The target was a CdiI C-terminal domain-containing protein from Streptomyces: MGDFAETFRTDLTFWGPGQYERSWARALLRLEEADVTTSCLVSSITDPKTANFVFCLTLYRVRDDIFVQNSLILLGELDDDFDPENPWLSIGSREVADEDGNRISEWCTDITAVREFCAMLRWG

The starting binder was a nanobody (VHH) of 115 residues: QLQLVESGGGLVQAGGSMRLSCAASRNIRLDIVGWHRQAPGKQRELVAKIFVTTTHYADSVKGRFTISRDNTKNTVYLQMNSLKVEDTAVYYCAAWDLEDGEDYWGQGTQVTVSS

The predicted pose of the binder on its target:
């Protein structure tokens, strides 16, 4: 499983740490809702009005398994403006290969580990 | 605006048991909810917290205290067993509201453990 929290490298010029933590908690909470199988954790964001992309971890839930990929949201390719409050609206379906046919790196964790991470976001 | 009301505190002899309740003014299933305590002259410390089904406890209370909840009553409980004089404190219920990012606190309930 690895240390989920150690995968984050965060730019603080647009969001402060509290904004990242709130966004992460909201993203993980989505996976508790019926019919929601995808979400994303923004790992680094700068002003979306001038940035080309947002770094994230995309999360794909299959029963109690959570598959995780390092991803970029390409802001120039979105149909609508990027919404920092709801970044999961800008991610697509799970893919196992990129446009060049290269395998997308992915690891697996589970809903229990996700809940433990979320619980640690407040009061330590 | 989330309101939290603690109840169930009082005087108990060492070795005894007590259950605290924290009633919320709305559903708190998706909040991170915790019990904290503050003894006289000490800093407030987390005792236990719950998120969905995940629980975490301070080392000093592991095995003796249990946090649980009843989502149909919007209530979180702290079952305290094998109480020690060192558990004497004001116990506070708190929730981190994930929608607005703010902590909400109850007024606290006194627990006094006598030898």
């Amino acid at each position: 499983m690895g240390d989920f929290a150690e995968t984050f490298r965060t730019d603080l010029t647009f969001w402060g740490p509290g904004q990242y933590e709130r966004s992460w908690a909201r993203a993980l909470l989505r996976l508790e809702e019926a019919d929601v199988t995808t979400s994303c954790l923004v790992s680094s964001i700068t002003d979306p009005k001038t940035a080309n992309f947002v770094f994230c971890l995309t999360l794909y839930r299959v029963r109690d398994d959570i598959f995780v990929q390092n991803s970029l949201i390409l802001l120039g390719e979105l149909d609508d403006d990027f919404d920092p409050e709801n970044p999961w609206l800008s991610i697509g379906s799970r893919e196992v290969a990129d446009e060049d046919g290269n395998r997308i790196s992915e690891w697996c964790t589970d809903i229990t580990a996700v809940r433990e991470f979320c619980a640690m976001l407040r009061w330590g | 605006q989330l309101q939290l009301v603690e109840s169930g505190g009082g005087l108990v002899q060492a070795g005894g048991s007590m259950r605290l309740s924290c009633a919320a003014s709305r559903n708190i299933r998706l909040d991170i909810v915790g019990w904290h305590r503050q003894a006289p002259g000490k800093q407030r410390e987390l005792v236990a917290k719950i998120f969905v089904t995940t629980t975490h406890y301070a080392d000093s209370v592991k095995g003796r205290f249990t946090i649980s909840r009843d989502n149909t009553k919007n209530t979180v409980y702290l079952q305290m067993n094998s109480l020690k004089v060192e558990d004497t404190a004001v116990y506070y219920c708190a929730a981190w509201d994930l929608e607005d990012g703010e902590d909400y606190w109850g007024q606290g309930t006194q627990v006094t453990v006598s030898s």

The site comprised two helical stretches of the target, R22 to E32 and T112 to L121, and the terminal loop of R122, W123 and G124. Numbering is sequential along each chain and follows no antibody scheme. Target residues are marked as such below, and all others are the binder's. Every structure and outcome here was computed, and none was checked by experiment. Each variant was compared with its parent, the best design up to that point.

## Variant 1: A94Y

A94, at the base of CDR3, lay against target W123. Changing it to tyrosine was predicted to destabilize the complex severely, and the starting design remained the parent. No reliable binding pose emerged, probably because there was too little room for a second ring beside the tryptophan.

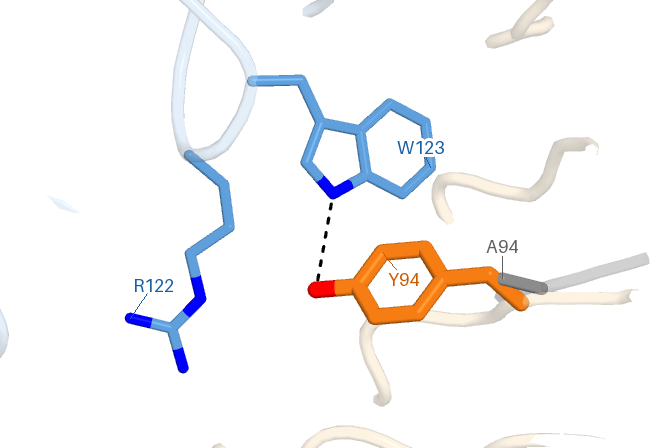
A94Y beside target R122 and W123, with the old side chain in gray, the new one in orange and target residues in blue. In every panel, a dashed line is a polar contact in that particular model; the text follows the consensus of the predictions, so the two can differ.

## Variant 2: I32D

In CDR1, aspartate replaced I32, which touched target A119 and W123. The change was expected to reduce affinity sharply and was dropped. The binder could no longer be placed with confidence, plausibly reflecting the cost of burying a carboxylate against a nonpolar surface.

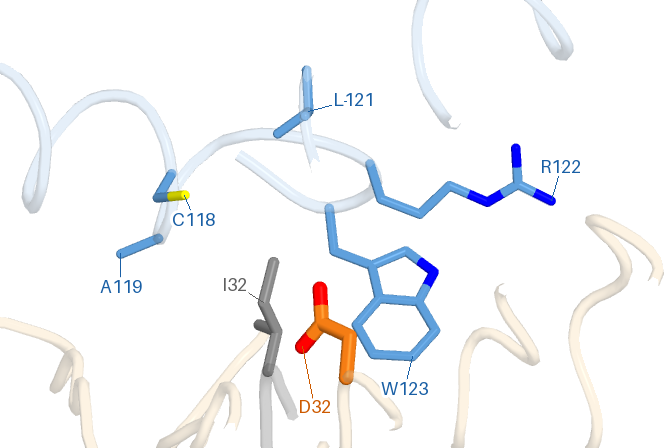
I32D with target C118, A119, L121, R122 and W123.

## Variant 3: V52P

V52 in CDR2 contacted target E32 and R115. Proline was predicted to be neutral here, so valine stayed. P52 rested on target L29 instead, while T53 picked up target E32 and L30 lost target L29. These and other small exchanges seem to have balanced out.

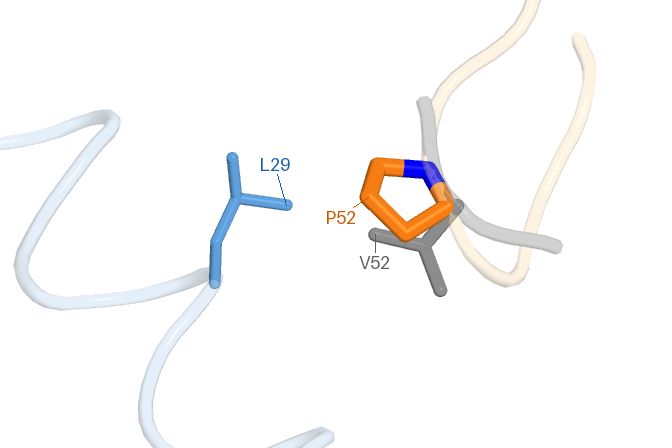
V52P near target L29, with the old binder superimposed on the new pose.

## Variant 4: D103Y

Tyrosine took the place of D103, a CDR3 residue that formed a salt bridge with target R122. The change was predicted to be strongly deleterious and was not kept. With no trustworthy pose to inspect, the likeliest explanation was the lost charge pair, although the ring's bulk may have contributed.

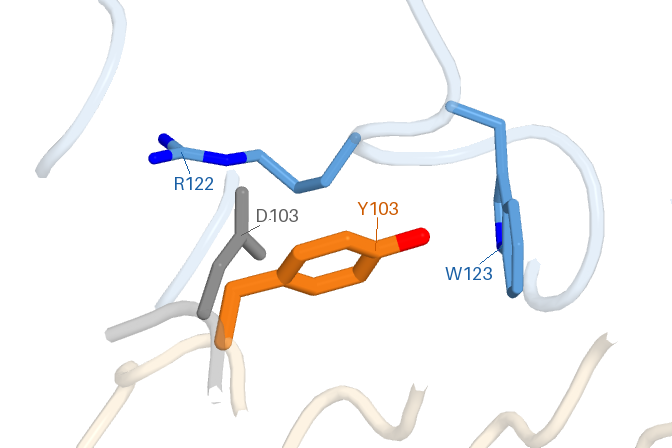
D103Y alongside target R122 and W123.

## Variant 5: W96R

W96 in CDR3 spanned target A25, L121, R122 and W123. Arginine there was expected to reduce affinity, and the parent stood. R96 still touched target W123 and hydrogen-bonded to the backbone of target R122, but K49 lost its bonds to the backbone of both. A positive charge may have been poorly accommodated near target R122, where it could also compete with K49 for backbone oxygens.

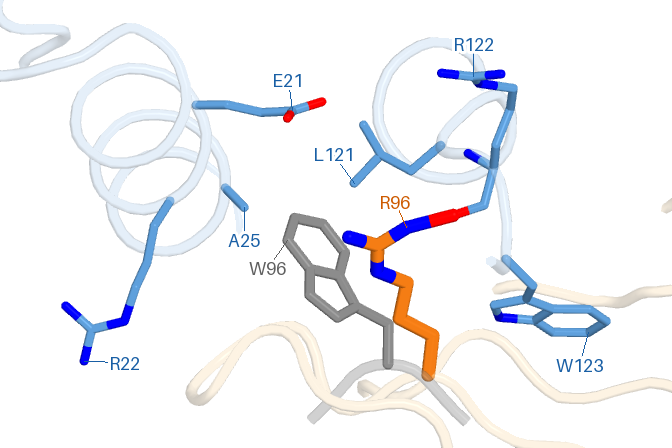
W96R among target E21, R22, A25, L121, R122 and W123.

## Variant 6: T53Q and D103L

This variant put glutamine at T53, which only grazed target R115 from CDR2, and leucine at D103, the partner of target R122. Together they were predicted to destabilize the complex greatly, and neither was retained. The variant had no dependable pose. Its resemblance to D103Y pointed to the missing salt bridge, though a contribution from T53Q could not be excluded.

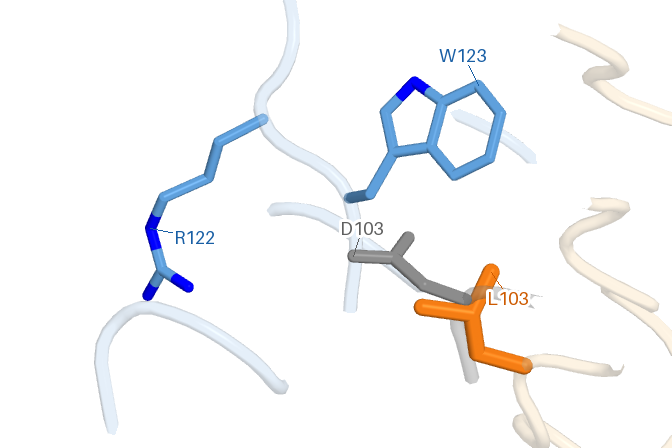
D103L with target R122 and W123.

## Variant 7: L98E

The side chain of L98 in CDR3 lay on target A25 and L29, and its backbone hydrogen-bonded to target R22. Glutamate was expected to leave affinity about the same and was not adopted. E98 kept the backbone bond and the contact with target L29, although both it and W96 lost target A25. Its methylene groups may have supplied enough of leucine's packing.

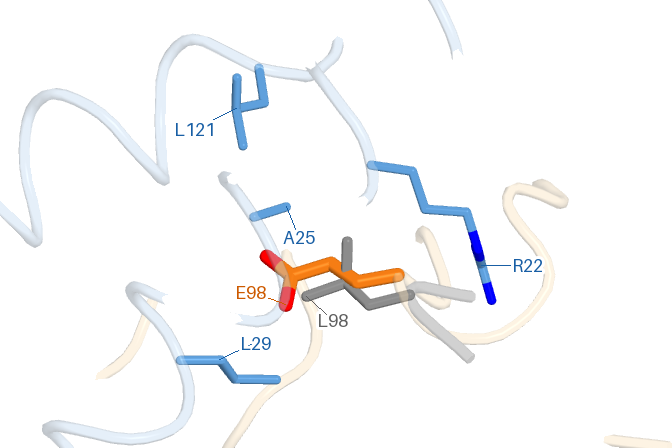
L98E next to target R22, A25, L29 and L121.

## Variant 8: L98T

The same leucine, with its contacts to target R22, A25 and L29, was next changed to threonine. The predicted effect was neutral, leaving the parent in place. T98 preserved all three interactions. The position's tolerance probably owed something to a hydrogen bond made by the main chain, which many side chains can support.

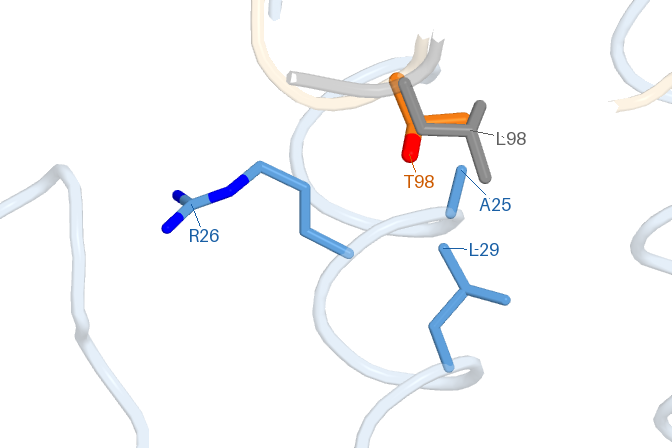
L98T near target A25, R26 and L29.

## Variant 9: V52D and E99Q

V52, which sat against target E32 and R115, became aspartate, and E99 in CDR3, whose backbone bonded to target R22, became glutamine. The pair was predicted to be deleterious and was discarded. Q99 kept the backbone bond, but D52 brought a negative charge close to target E32, and K49 lost its hold on target W123. Repulsion between the two carboxylates was a likely cause, though neither change was tested alone.

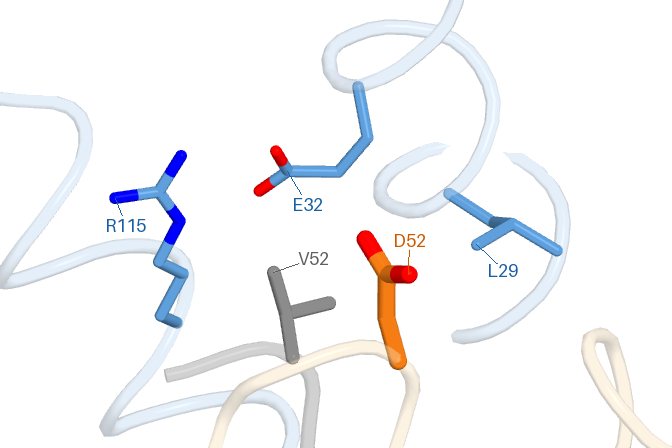
V52D with target L29, E32 and R115.

## Variant 10: R29K

R29 in CDR1 made only marginal contact with target E32. With lysine there, predicted stability was essentially unchanged, and arginine was retained. K29 had no persistent partner on the target, suggesting that this side chain had contributed little to the parent's interface.

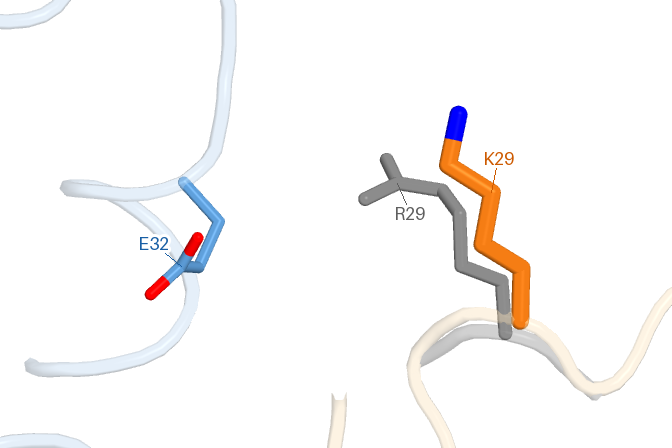
R29K and target E32.

## Variant 11: L30I

Neighboring L30, which touched target L29 and E32, was changed to isoleucine. This was predicted to be neutral and was not carried forward. I30 reached only target L29. Elsewhere, F51 and V52 lost target R115, while T54 gained target A119 and W96 gained target E21, apparently an even trade.

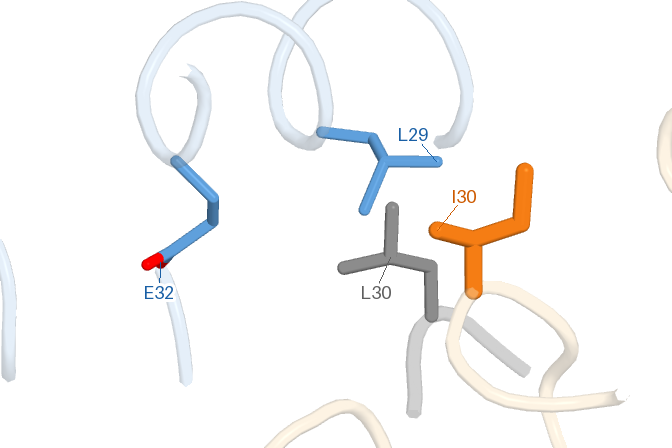
L30I beside target L29 and E32.

## Variant 12: I32V and D100T

Valine replaced I32, which rested on target A119 and W123, and threonine replaced D100, which just brushed target R22 from CDR3. The combination was expected to enhance affinity and became the new parent. V32 kept only target W123, T100 made no lasting contact, and L98 gained target C118. A smaller nonpolar residue may have fitted better beside the tryptophan, or threonine may have let CDR3 settle differently. Neither change could be credited separately.

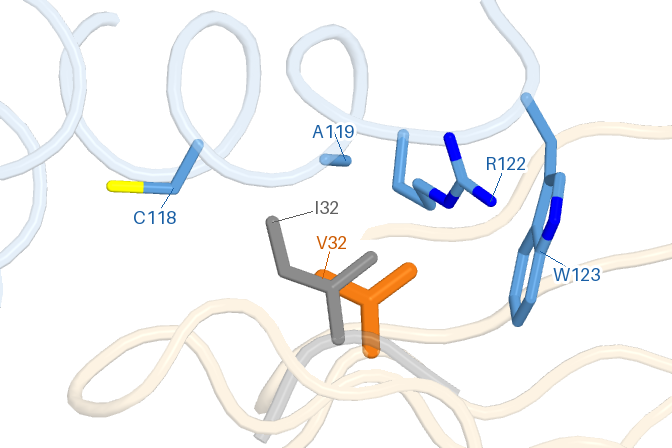
I32V with target C118, A119, R122 and W123.

## Variant 13: T53V

In the new parent, T53 hydrogen-bonded to target R115. Valine, similar in shape but lacking the hydroxyl, was predicted to destabilize the complex, so threonine stayed. V53 merely lay against the arginine, and F51 lost its own contact with it. The hydroxyl therefore appeared useful, perhaps because it held target R115 in position along CDR2.

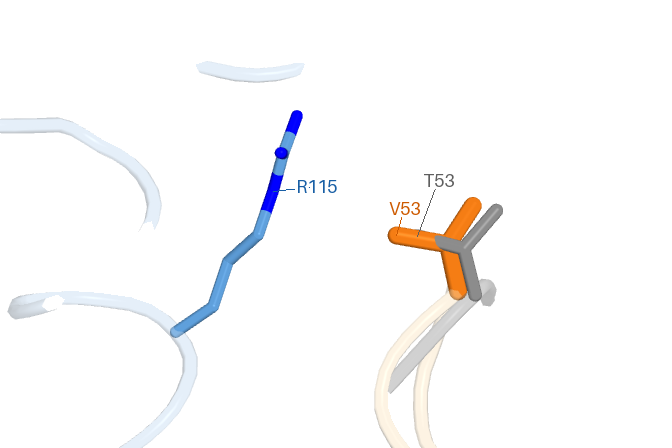
T53V at target R115, with the old binder overlaid on the new pose.

## Variant 14: W96G

W96, now in contact with target L121, R122 and W123, was changed to glycine. Removing the side chain was predicted to be beneficial, and this variant became the parent. G96 itself hardly reached the target, but V32 gained target R122 and L98 gained target L121. K49 exchanged a backbone bond to target W123 for one to target G124. The vacated space probably let the target's terminal loop sit more closely against the binder, which a long, charged arginine would not have allowed.

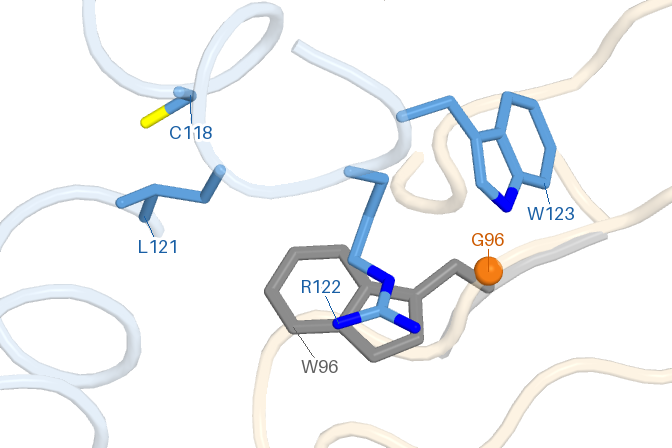
W96G among target C118, L121, R122 and W123.

## Variant 15: A95L and E99D

In CDR3, leucine replaced A95, which scarcely met target W123. Aspartate replaced E99, which by now touched target R26 and L29 and formed a salt bridge with the former. Little change in affinity was expected, and the parent was kept. L95 remained peripheral, while D99 lost target L29 but held the salt bridge. Preserving the charge may have been sufficient.

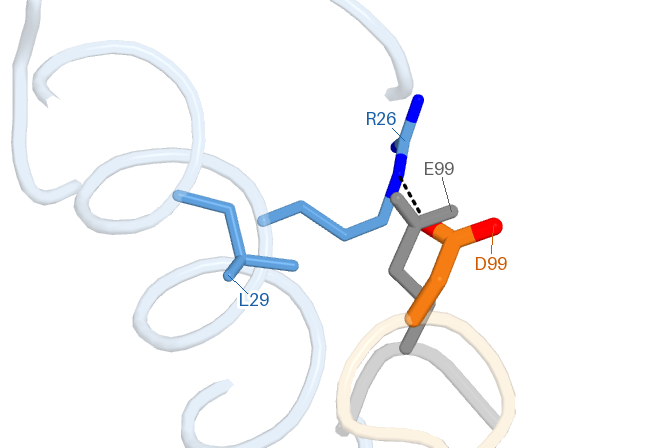
E99D near target R26 and L29.

## Variant 16: F51L

F51 in CDR2 bridged both helical stretches, contacting target L29, R115, C118 and A119. The change to leucine was expected to reduce affinity and was rejected. L51 retained the last three contacts but fell short of target L29. E99 also lost that residue, along with its salt bridge to target R26. The ring's greater reach was probably needed to engage both helices at once.

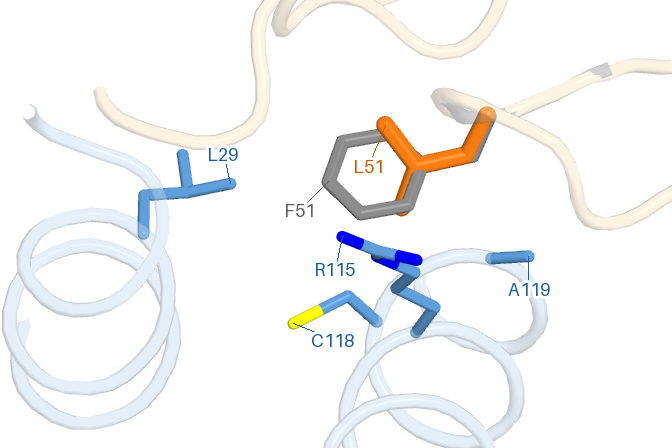
F51L with target L29, R115, C118 and A119.

## The final design and what the target favors

The best design was variant 14, which carried I32V, W96G and D100T. It had a confidently modelled interface and was predicted to form a far more stable complex than the starting binder.

Its sequence was: QLQLVESGGGLVQAGGSMRLSCAASRNIRLDVVGWHRQAPGKQRELVAKIFVTTTHYADSVKGRFTISRDNTKNTVYLQMNSLKVEDTAVYYCAAGDLETGEDYWGQGTQVTVSS

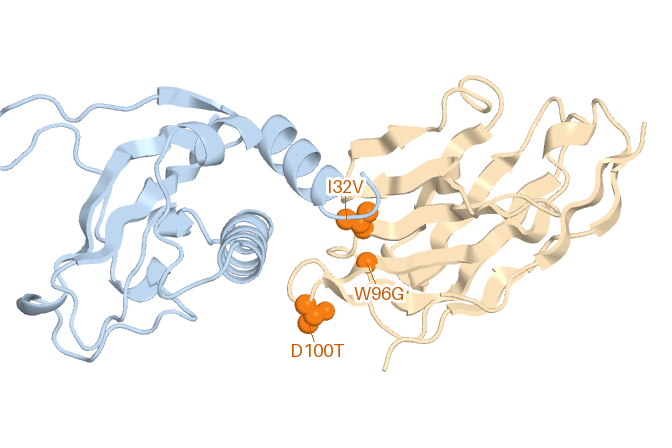
The final complex, with the target in pale blue, the binder in pale orange and side chains that differ from the start as orange spheres.

The predictions favored a binder that cradled target W123 without crowding it. H36 and L46 from the framework lined this pocket with a small A94 and a compact, nonpolar V32, and glycine was preferred to tryptophan at 96. Two charged residues secured the same loop: K49 bonded to the backbone of target A119, R122 and G124, and an acidic residue at 103 paired with target R122.

Across the helices, the predictions favored an aromatic ring at 51 and a hydroxyl at 53 for target R115. Either acidic side chain at 99 could pair with target R26, and positions 29, 30, 95 and 98 tolerated the changes tried. The predictions argued against bulk at 94, a negative charge at 32, arginine at 96, loss of the carboxylate at 103 and, less certainly, an acidic residue at 52 beside target E32.